# An antibody Fv against nigerythrin

The target was nigerythrin from a Clostridiales bacterium, possibly a single domain of the protein. Its site combined a helical face, including E16, R19, H22 and Y23, with a loop running from T67 to K76.

Target sequence: MYPPMIEDAKAEGNNEAARIFHYANEAEKVHARLYDEALANLGNEPEGQDYYLCPICGYIHKGKESTSPCPICGAKPSIFKKS

Starting Fv: VH: EVQLVQSGAEVKKPGASVKVSCKASGYTFTNYYIYWVRQAPGQGLEWIGEIDPEKGKTNFNEKFKSRATLTVDTSTSTAYLELSSLRSEDTAVYYCARGSILDYWGQGTLVTVSS VL: DIQMTQSPSSLSASVGDRVTITCKASQNEESYRAWFQQKPGKAPKGLIYSTSLLESGVPSRFSGSGSGTDFTLTISSLQPEDFATYYCQQSSPDSSTFGQGTKVEIK

Modelled complex:
């Protein structure tokens, strides 16, 4: 899905849209890994885990409130919203 | 289209100051820090500092902290680097870049310091 | 203050060669790591970010890896357009440091 949309955006000369689709594709890979880890640890997940969302690219940070920029798109640390 | 457009080349004498501008367009200016990096002729990349354009918070390489000032004008989406007490060793191309992953770079501004 | 030691400082290679460039940070963790390519007279271009993620439009022959204080850039099959200088970077919430660069030259 995302790779074809990245190429379409480049063909239209919209470099930021292409980068955002690329970032979203990378964030989906992180989400898939988190899902696989949750399945592998059914019944053993720590209680009370917090999740923080980067609204630009969709990256989800699991754990404590982040003081670092988004590792996928590079947005400032305060971009993250608790979800 | 995201662009970072920097001001033109400068020639300065030792002891002077220089102010380089970086006008951003094509994205929400306050969502990303602006980073400043320089490169002396034939040398590597050197981080100068960064600024949060929303809040004005800055972080500096200690080497530059006493001589560098970073500011922004959010109404024009423009970041500024001012470097004072210039020395010949400050001759370099100065770059601005967007965000912690440095995904967009300005074209560079050559600052030449010579007597 | 974080120091970055990049090796080698330069190398000569032929088209098709596998190339590996290594960076070592003086301090570990909770930091961002990236690789940049720079050709003469041009601004640096991002290749790898967050240790191992390919930047948009970067060919898959480039890969990044690492853990702890050590991280690497690998070019699996060097192409003519890959002759350039490469820089590693590590940054933390309040600082950033580049390696000194590795010049990759044609043999």
């Amino acid at each position: 899905m995302y790779p074809p949309m990245i190429e379409d955006a480049k063909a239209e000369g919209n470099n930021e849209a292409a980068r955002i689709f690329h970032y979203a594709n990378e964030a989906e890979k992180v989400h898939a890994r988190l899902y696989d880890e949750a399945l592998a640890n059914l019944g053993n997940e720590p209680e009370g885990q917090d999740y923080y969302l980067c609204p630009i690219c969709g990256y989800i940070h699991k754990g404590k409130e982040s003081t670092s920029p988004c590792p996928i798109c590079g947005a400032k640390p305060s971009i993250f919203k608790k979800s | 289209e995201v662009q970072l457009v920097q001001s033109g080349a400068e020639v300065k004498k030792p002891g002077a100051s220089v102010k380089v501008s970086c006008k951003a367009s094509g994205y929400t200016f306050t969502n990303y820090y602006i980073y400043w990096v320089r490169q002396a002729p034939g040398q590597g990349l050197e981080w100068i500092g960064e600024i949060d354009p929303e809040k004005g918070k800055t972080n500096f390489n200690e080497k530059f902290k006493s001589r560098a000032t970073l500011t922004v004008d959010t109404s024009t989406s423009t970041a500024y680097l001012e470097l004072s007490s210039l020395r010949s060793e400050d001759t370099a191309v100065y770059y601005c870049a967007r965000g912690s992953i440095l995904d967009y770079w300005g074209q560079g501004t050559l600052v030449t310091v010579s007597s | 203050d974080i120091q970055m030691t990049q090796s080698p400082s330069s190398l000569s290679a032929s088209v098709g060669d596998r190339v590996t460039i290594t960076c070592k940070a003086s301090q570990n963790e909770e930091s961002y790591r990236a690789w940049f390519q720079q050709k003469p007279g041009k601004a640096p271009k991002g290749l790898i970010y967050s240790t191992s993620l390919l930047e948009s439009g970067v060919p898959s022959r480039f890969s990044g890896s690492g853990s702890g204080t050590d991280f690497t850039l690998t070019i699996s099959s060097l192409q003519p357009e890959d002759f350039a200088t490469y820089y590693c970077q590590q940054s933390s919430p309040d600082s950033s440091t580049f390696g000194q660069g590795t010049k990759v030259e044609i043999k």

Numbering is sequential along each chain, and residues without a VH or VL label belong to the target. All structures and outcomes here are computer predictions of binding, not measurements. Each mutant was built on the incumbent, the best design up to that point, and compared with it.

## VH CDR-H1 and CDR-H2 beside K76

K to R at VH position 55 ranked level with the starting design, which remained the incumbent. Both lysine and arginine only grazed S78, so this swap of positive side chains probably had little to act on.

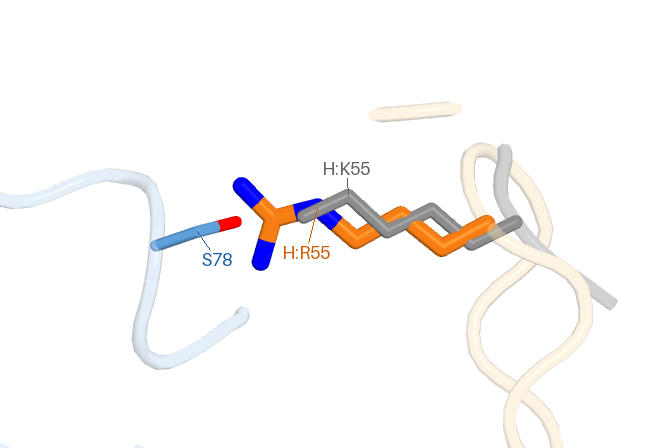
K to R at VH position 55 near S78, with the old side chain gray, the new one orange and target residues blue. Throughout, dashed lines are the polar contacts of just the one model drawn; the description keeps to bonds found in a majority of the models.

Y to S at VH position 33 scored below the incumbent. The tyrosine had rested against K76 and P77, whereas serine hardly reached K76. An aromatic ring offers a broad surface to a proline and to a lysine's hydrocarbon stem, and losing it likely explained the drop.

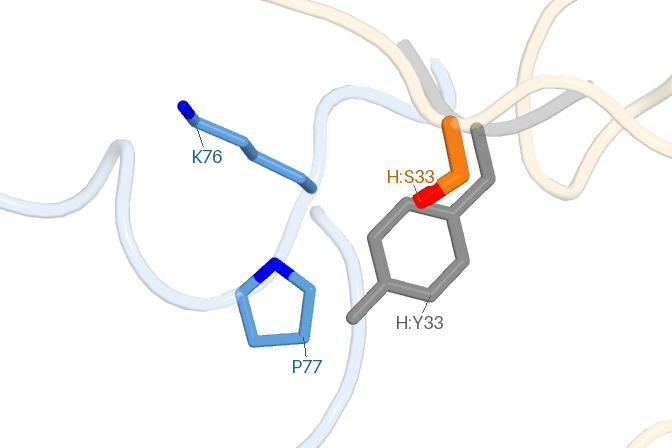
Y to S at VH position 33, with K76 and P77.

## CDR-H3 and CDR-L2 on the helical face

Y to T at VH position 33, D to E at VH position 103 and E to Q at VL position 55 were together predicted to be severely damaging. No reliable bound structure emerged. The original residues had supplied packing on K76 and P77, a hydrogen bond to Y23 and a salt bridge to R19, respectively, but the blame could not be divided.

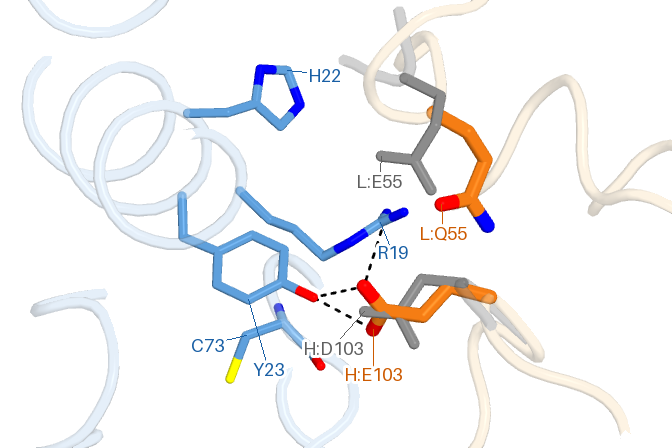
D to E at VH position 103 and E to Q at VL position 55, with R19, H22, Y23 and C73.

A mutant combining D to N at VH position 103, L to F at VL position 53 and P to V at VL position 93 ranked worse. The asparagine kept the hydrogen bond to Y23 but no longer lay against R19. Phenylalanine packed on E26 and I72, and valine on T67, where their predecessors had made only glancing contact. VH R98 lost its salt bridge to E16, while VH D52 gained one to K76 and VL Y49 bonded to H22. The added contacts apparently did not offset the losses around E16 and R19.

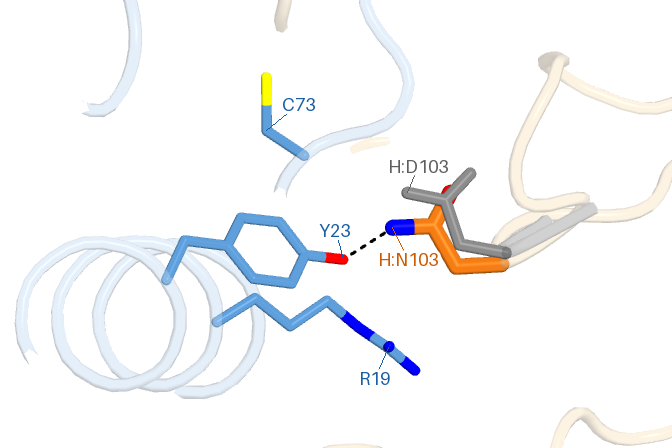
D to N at VH position 103, with R19, Y23 and C73.

Y to R at VH position 33, with E to S at VL position 55 and S to K at VL position 56, scored far below the incumbent. The complex could not be modelled with confidence. Besides removing the ring beside P77 and the salt bridge to R19, the set placed positive charges near K76 and R19, which may have repelled them.

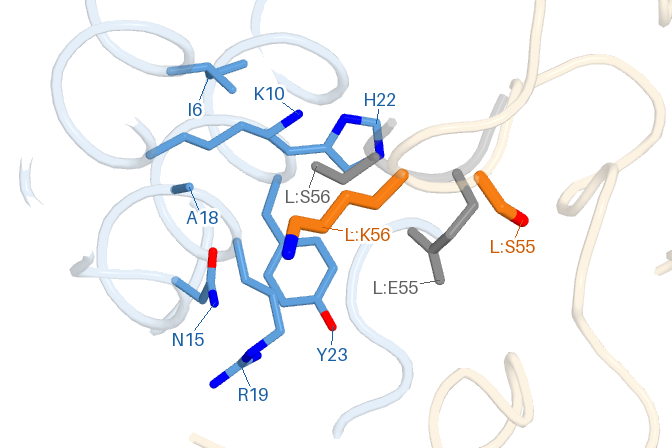
E to S at VL position 55 and S to K at VL position 56, with N15, A18, R19, H22 and Y23.

I to V at VH position 101 ranked worse. Isoleucine had spanned Y23 on the helix and C73 and G74 on the loop, but the shorter valine reached only the loop. Despite a new salt bridge from VH D52 to K76, the reach to Y23 seemed to matter.

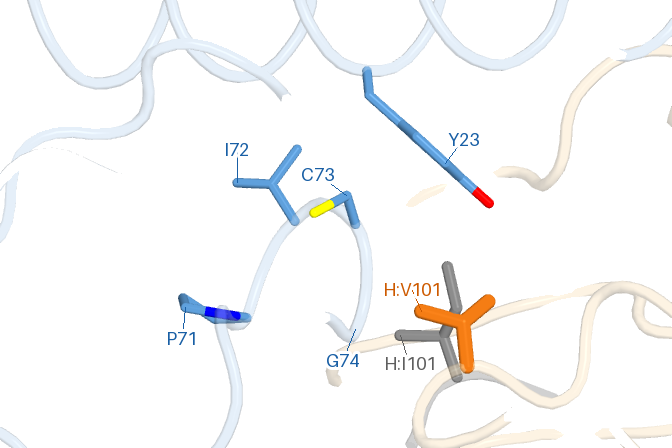
I to V at VH position 101, with Y23, C73 and G74.

S to Y at VL position 56 scored above the starting design and became the incumbent. Serine had packed only on H22, while tyrosine covered A18, R19 and H22, and VL E55 gained a hydrogen bond to Y23. A flat ring plausibly suited this patch of alanine, arginine and histidine.

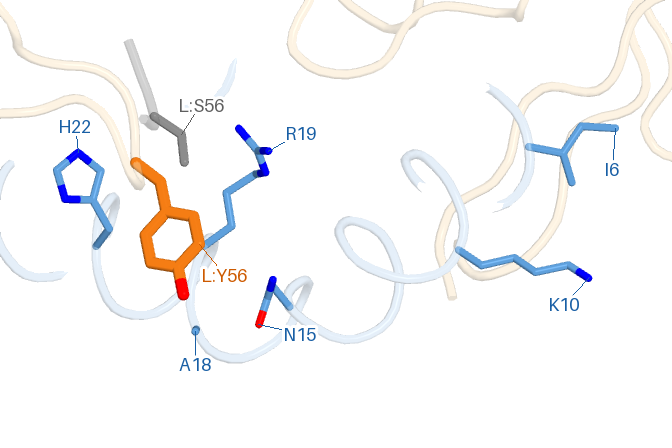
S to Y at VL position 56, with A18, R19 and H22.

I to L at VH position 101, paired with Y to S at VL position 56, was predicted to be damaging. Leucine retained the contacts with Y23, C73 and G74. Serine gave up A18, and the bond from VL E55 to Y23 disappeared, making the lost ring the likelier cause.

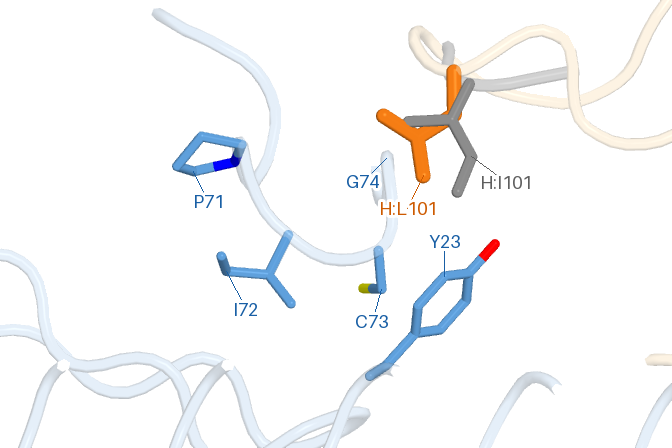
I to L at VH position 101, with Y23, C73 and G74.

S to R at VH position 100, I to V at VH position 101 and Y to N at VL position 56 together ranked far worse. Arginine preserved the contact with P69 and the backbone hydrogen bond to G74, and also packed on G74. However, valine held only C73, asparagine held only H22, and VL E55 lost its bond to Y23. Thinner packing at both positions probably contributed, and the arginine's own effect was unresolved.

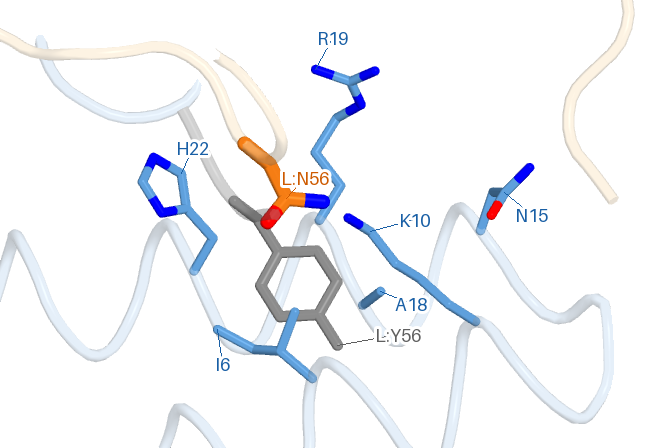
Y to N at VL position 56, with A18, R19 and H22.

## Where the helix meets the loop

Y to W at VH position 32 and L to I at VL position 53 were jointly predicted to be advantageous, and both entered the incumbent. Tryptophan kept the tyrosine's contacts with G74 and A75, extended to I56 and hydrogen-bonded to the C73 backbone, as its larger ring and NH group allow. Isoleucine settled against E26, which leucine had merely brushed. The tryptophan's gains looked larger, but neither substitution was tested alone.

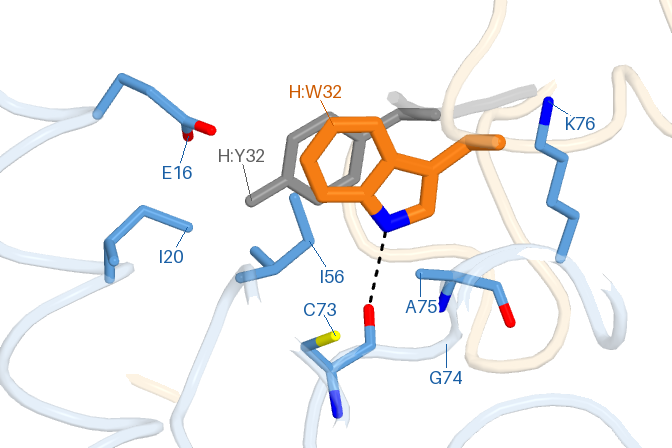
Y to W at VH position 32, with I56, C73, G74 and A75.

With I to S at VH position 101, the design scored below the incumbent. The small, polar serine scarcely met Y23, C73 or G74, where isoleucine had packed. VL Y49 gained a hydrogen bond to H22, which apparently could not replace that hydrophobic filling.

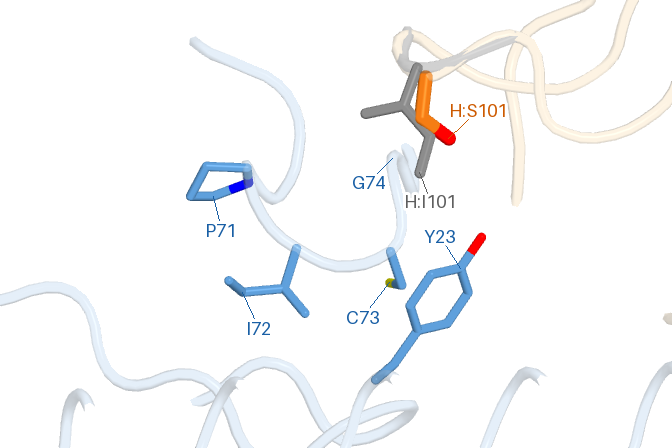
I to S at VH position 101, with Y23, C73 and G74.

I to L at VH position 101 and Y to S at VL position 56, now on the incumbent carrying VH W32, again ranked worse. Leucine shifted from Y23 to I72, and serine gave up the tyrosine's contacts with K10 and A18. VH R98 and VH Y104 lost their bonds to E16, and VH S100 its backbone bond to G74. New bonds formed to K76, R19 and H22, but seemingly did not compensate.

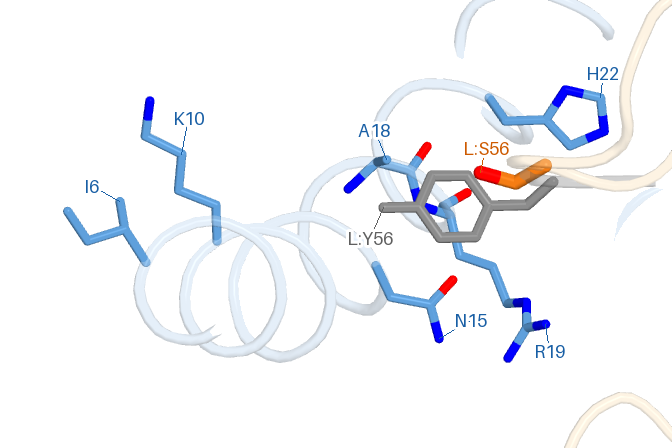
Y to S at VL position 56, with K10, A18, R19 and H22.

## CDR-L2 and CDR-H3 around R19 and Y23

E to Q at VL position 55 with Y to L at VL position 56 was predicted to be tolerated, ranking about level, and was not kept. Glutamine replaced the salt bridge to R19 with a hydrogen bond. Leucine missed K10 but still covered A18, R19 and H22, while VH V2 and VH Y104 picked up N15. This suggested that neither the charge at VL position 55 nor an aromatic ring at VL position 56 was essential.

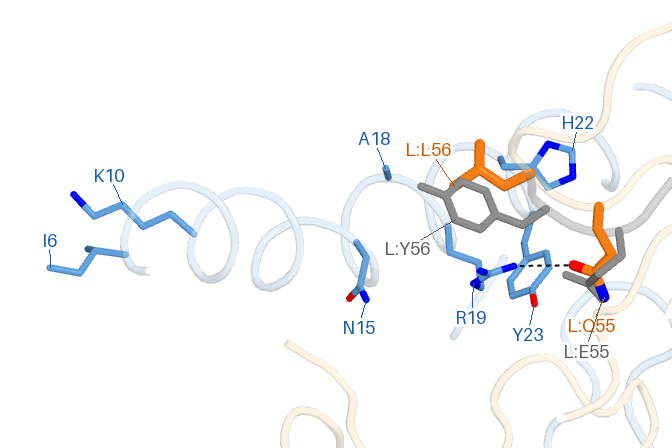
E to Q at VL position 55 and Y to L at VL position 56, with K10, A18, R19, H22 and Y23.

A mutant with I to L at VH position 101, S to Y at VL position 50 and E to Q at VL position 55 ranked better and took over as incumbent. Leucine kept Y23 and C73 but left G74. Tyrosine traded the serine's hydrogen bond to the P71 backbone for packing on V30, P71 and I72. Glutamine hydrogen-bonded to R19 and Y23 in place of the salt bridge. Elsewhere, VH W32 reached I20, and VL Y49 moved its hydrogen bond from the I72 backbone to H22. Covering a hydrophobic patch with the new ring was a plausible source of the gain, though no mutant isolated it.

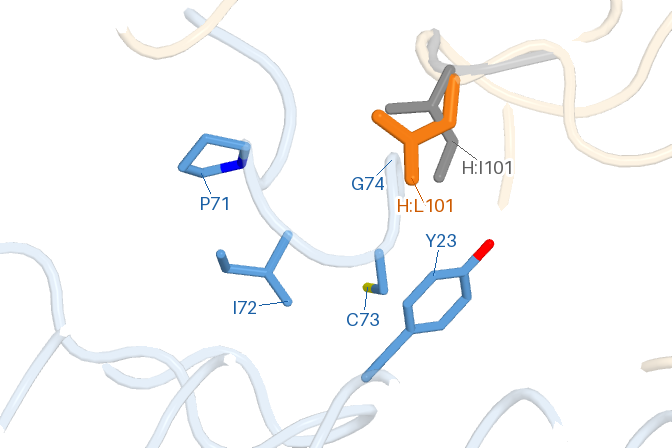
I to L at VH position 101, with Y23, C73 and G74.

D to T at VH position 103 scored below the incumbent and was dropped. Threonine still packed on R19 and bonded to Y23, so the local contacts did not explain the result. VH W32 lost touch with I20, and removing a negative charge near R19 may also have counted.

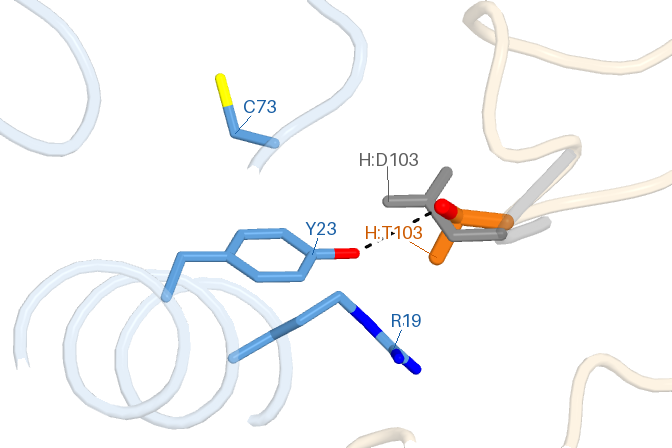
D to T at VH position 103, with R19, Y23 and C73.

## The whole interface

The best design carried VH W32 and L101 with VL Y50, I53, Q55 and Y56. It ranked far better than the start, with a confidently predicted interface.

Final Fv: VH: EVQLVQSGAEVKKPGASVKVSCKASGYTFTNWYIYWVRQAPGQGLEWIGEIDPEKGKTNFNEKFKSRATLTVDTSTSTAYLELSSLRSEDTAVYYCARGSLLDYWGQGTLVTVSS VL: DIQMTQSPSSLSASVGDRVTITCKASQNEESYRAWFQQKPGKAPKGLIYYTSILQYGVPSRFSGSGSGTDFTLTISSLQPEDFATYYCQQSSPDSSTFGQGTKVEIK

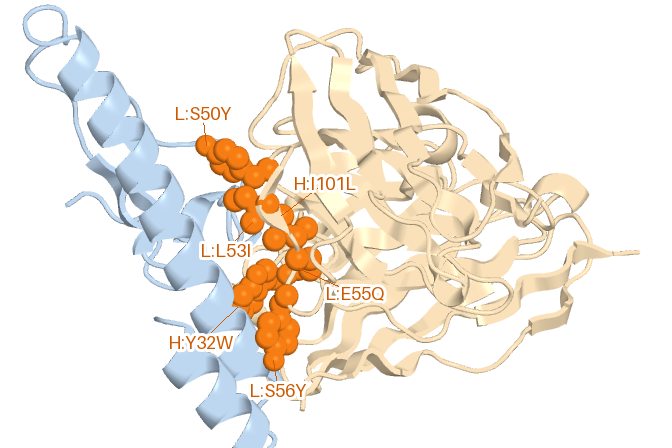
The final complex, with the target pale blue, the Fv pale orange and side chains that differ from the start as orange spheres.

The predictions favored large side chains against both helix and loop. VL position 56 called for bulk over A18, R19 and H22, with tyrosine the best-supported choice and leucine tolerated in combination. VH position 101 suited a hydrophobic residue long enough to span Y23 and C73, either isoleucine or, in the final context, leucine. VH Y33 covered K76 and P77. Tryptophan at VH position 32 and tyrosine at VL position 50 added hydrophobic contact, although each was favored only alongside other substitutions.

Around this packing, the favored designs kept VH D103 beside R19 and Y23, a hydrogen-bonding glutamate or glutamine at VL position 55, and salt bridges from VH R98 to E16 and VH E54 to K76, though those bridging residues were never varied. The predictions argued against shrinking VH positions 33 and 101, putting small polar residues at VL position 56, or replacing VH D103.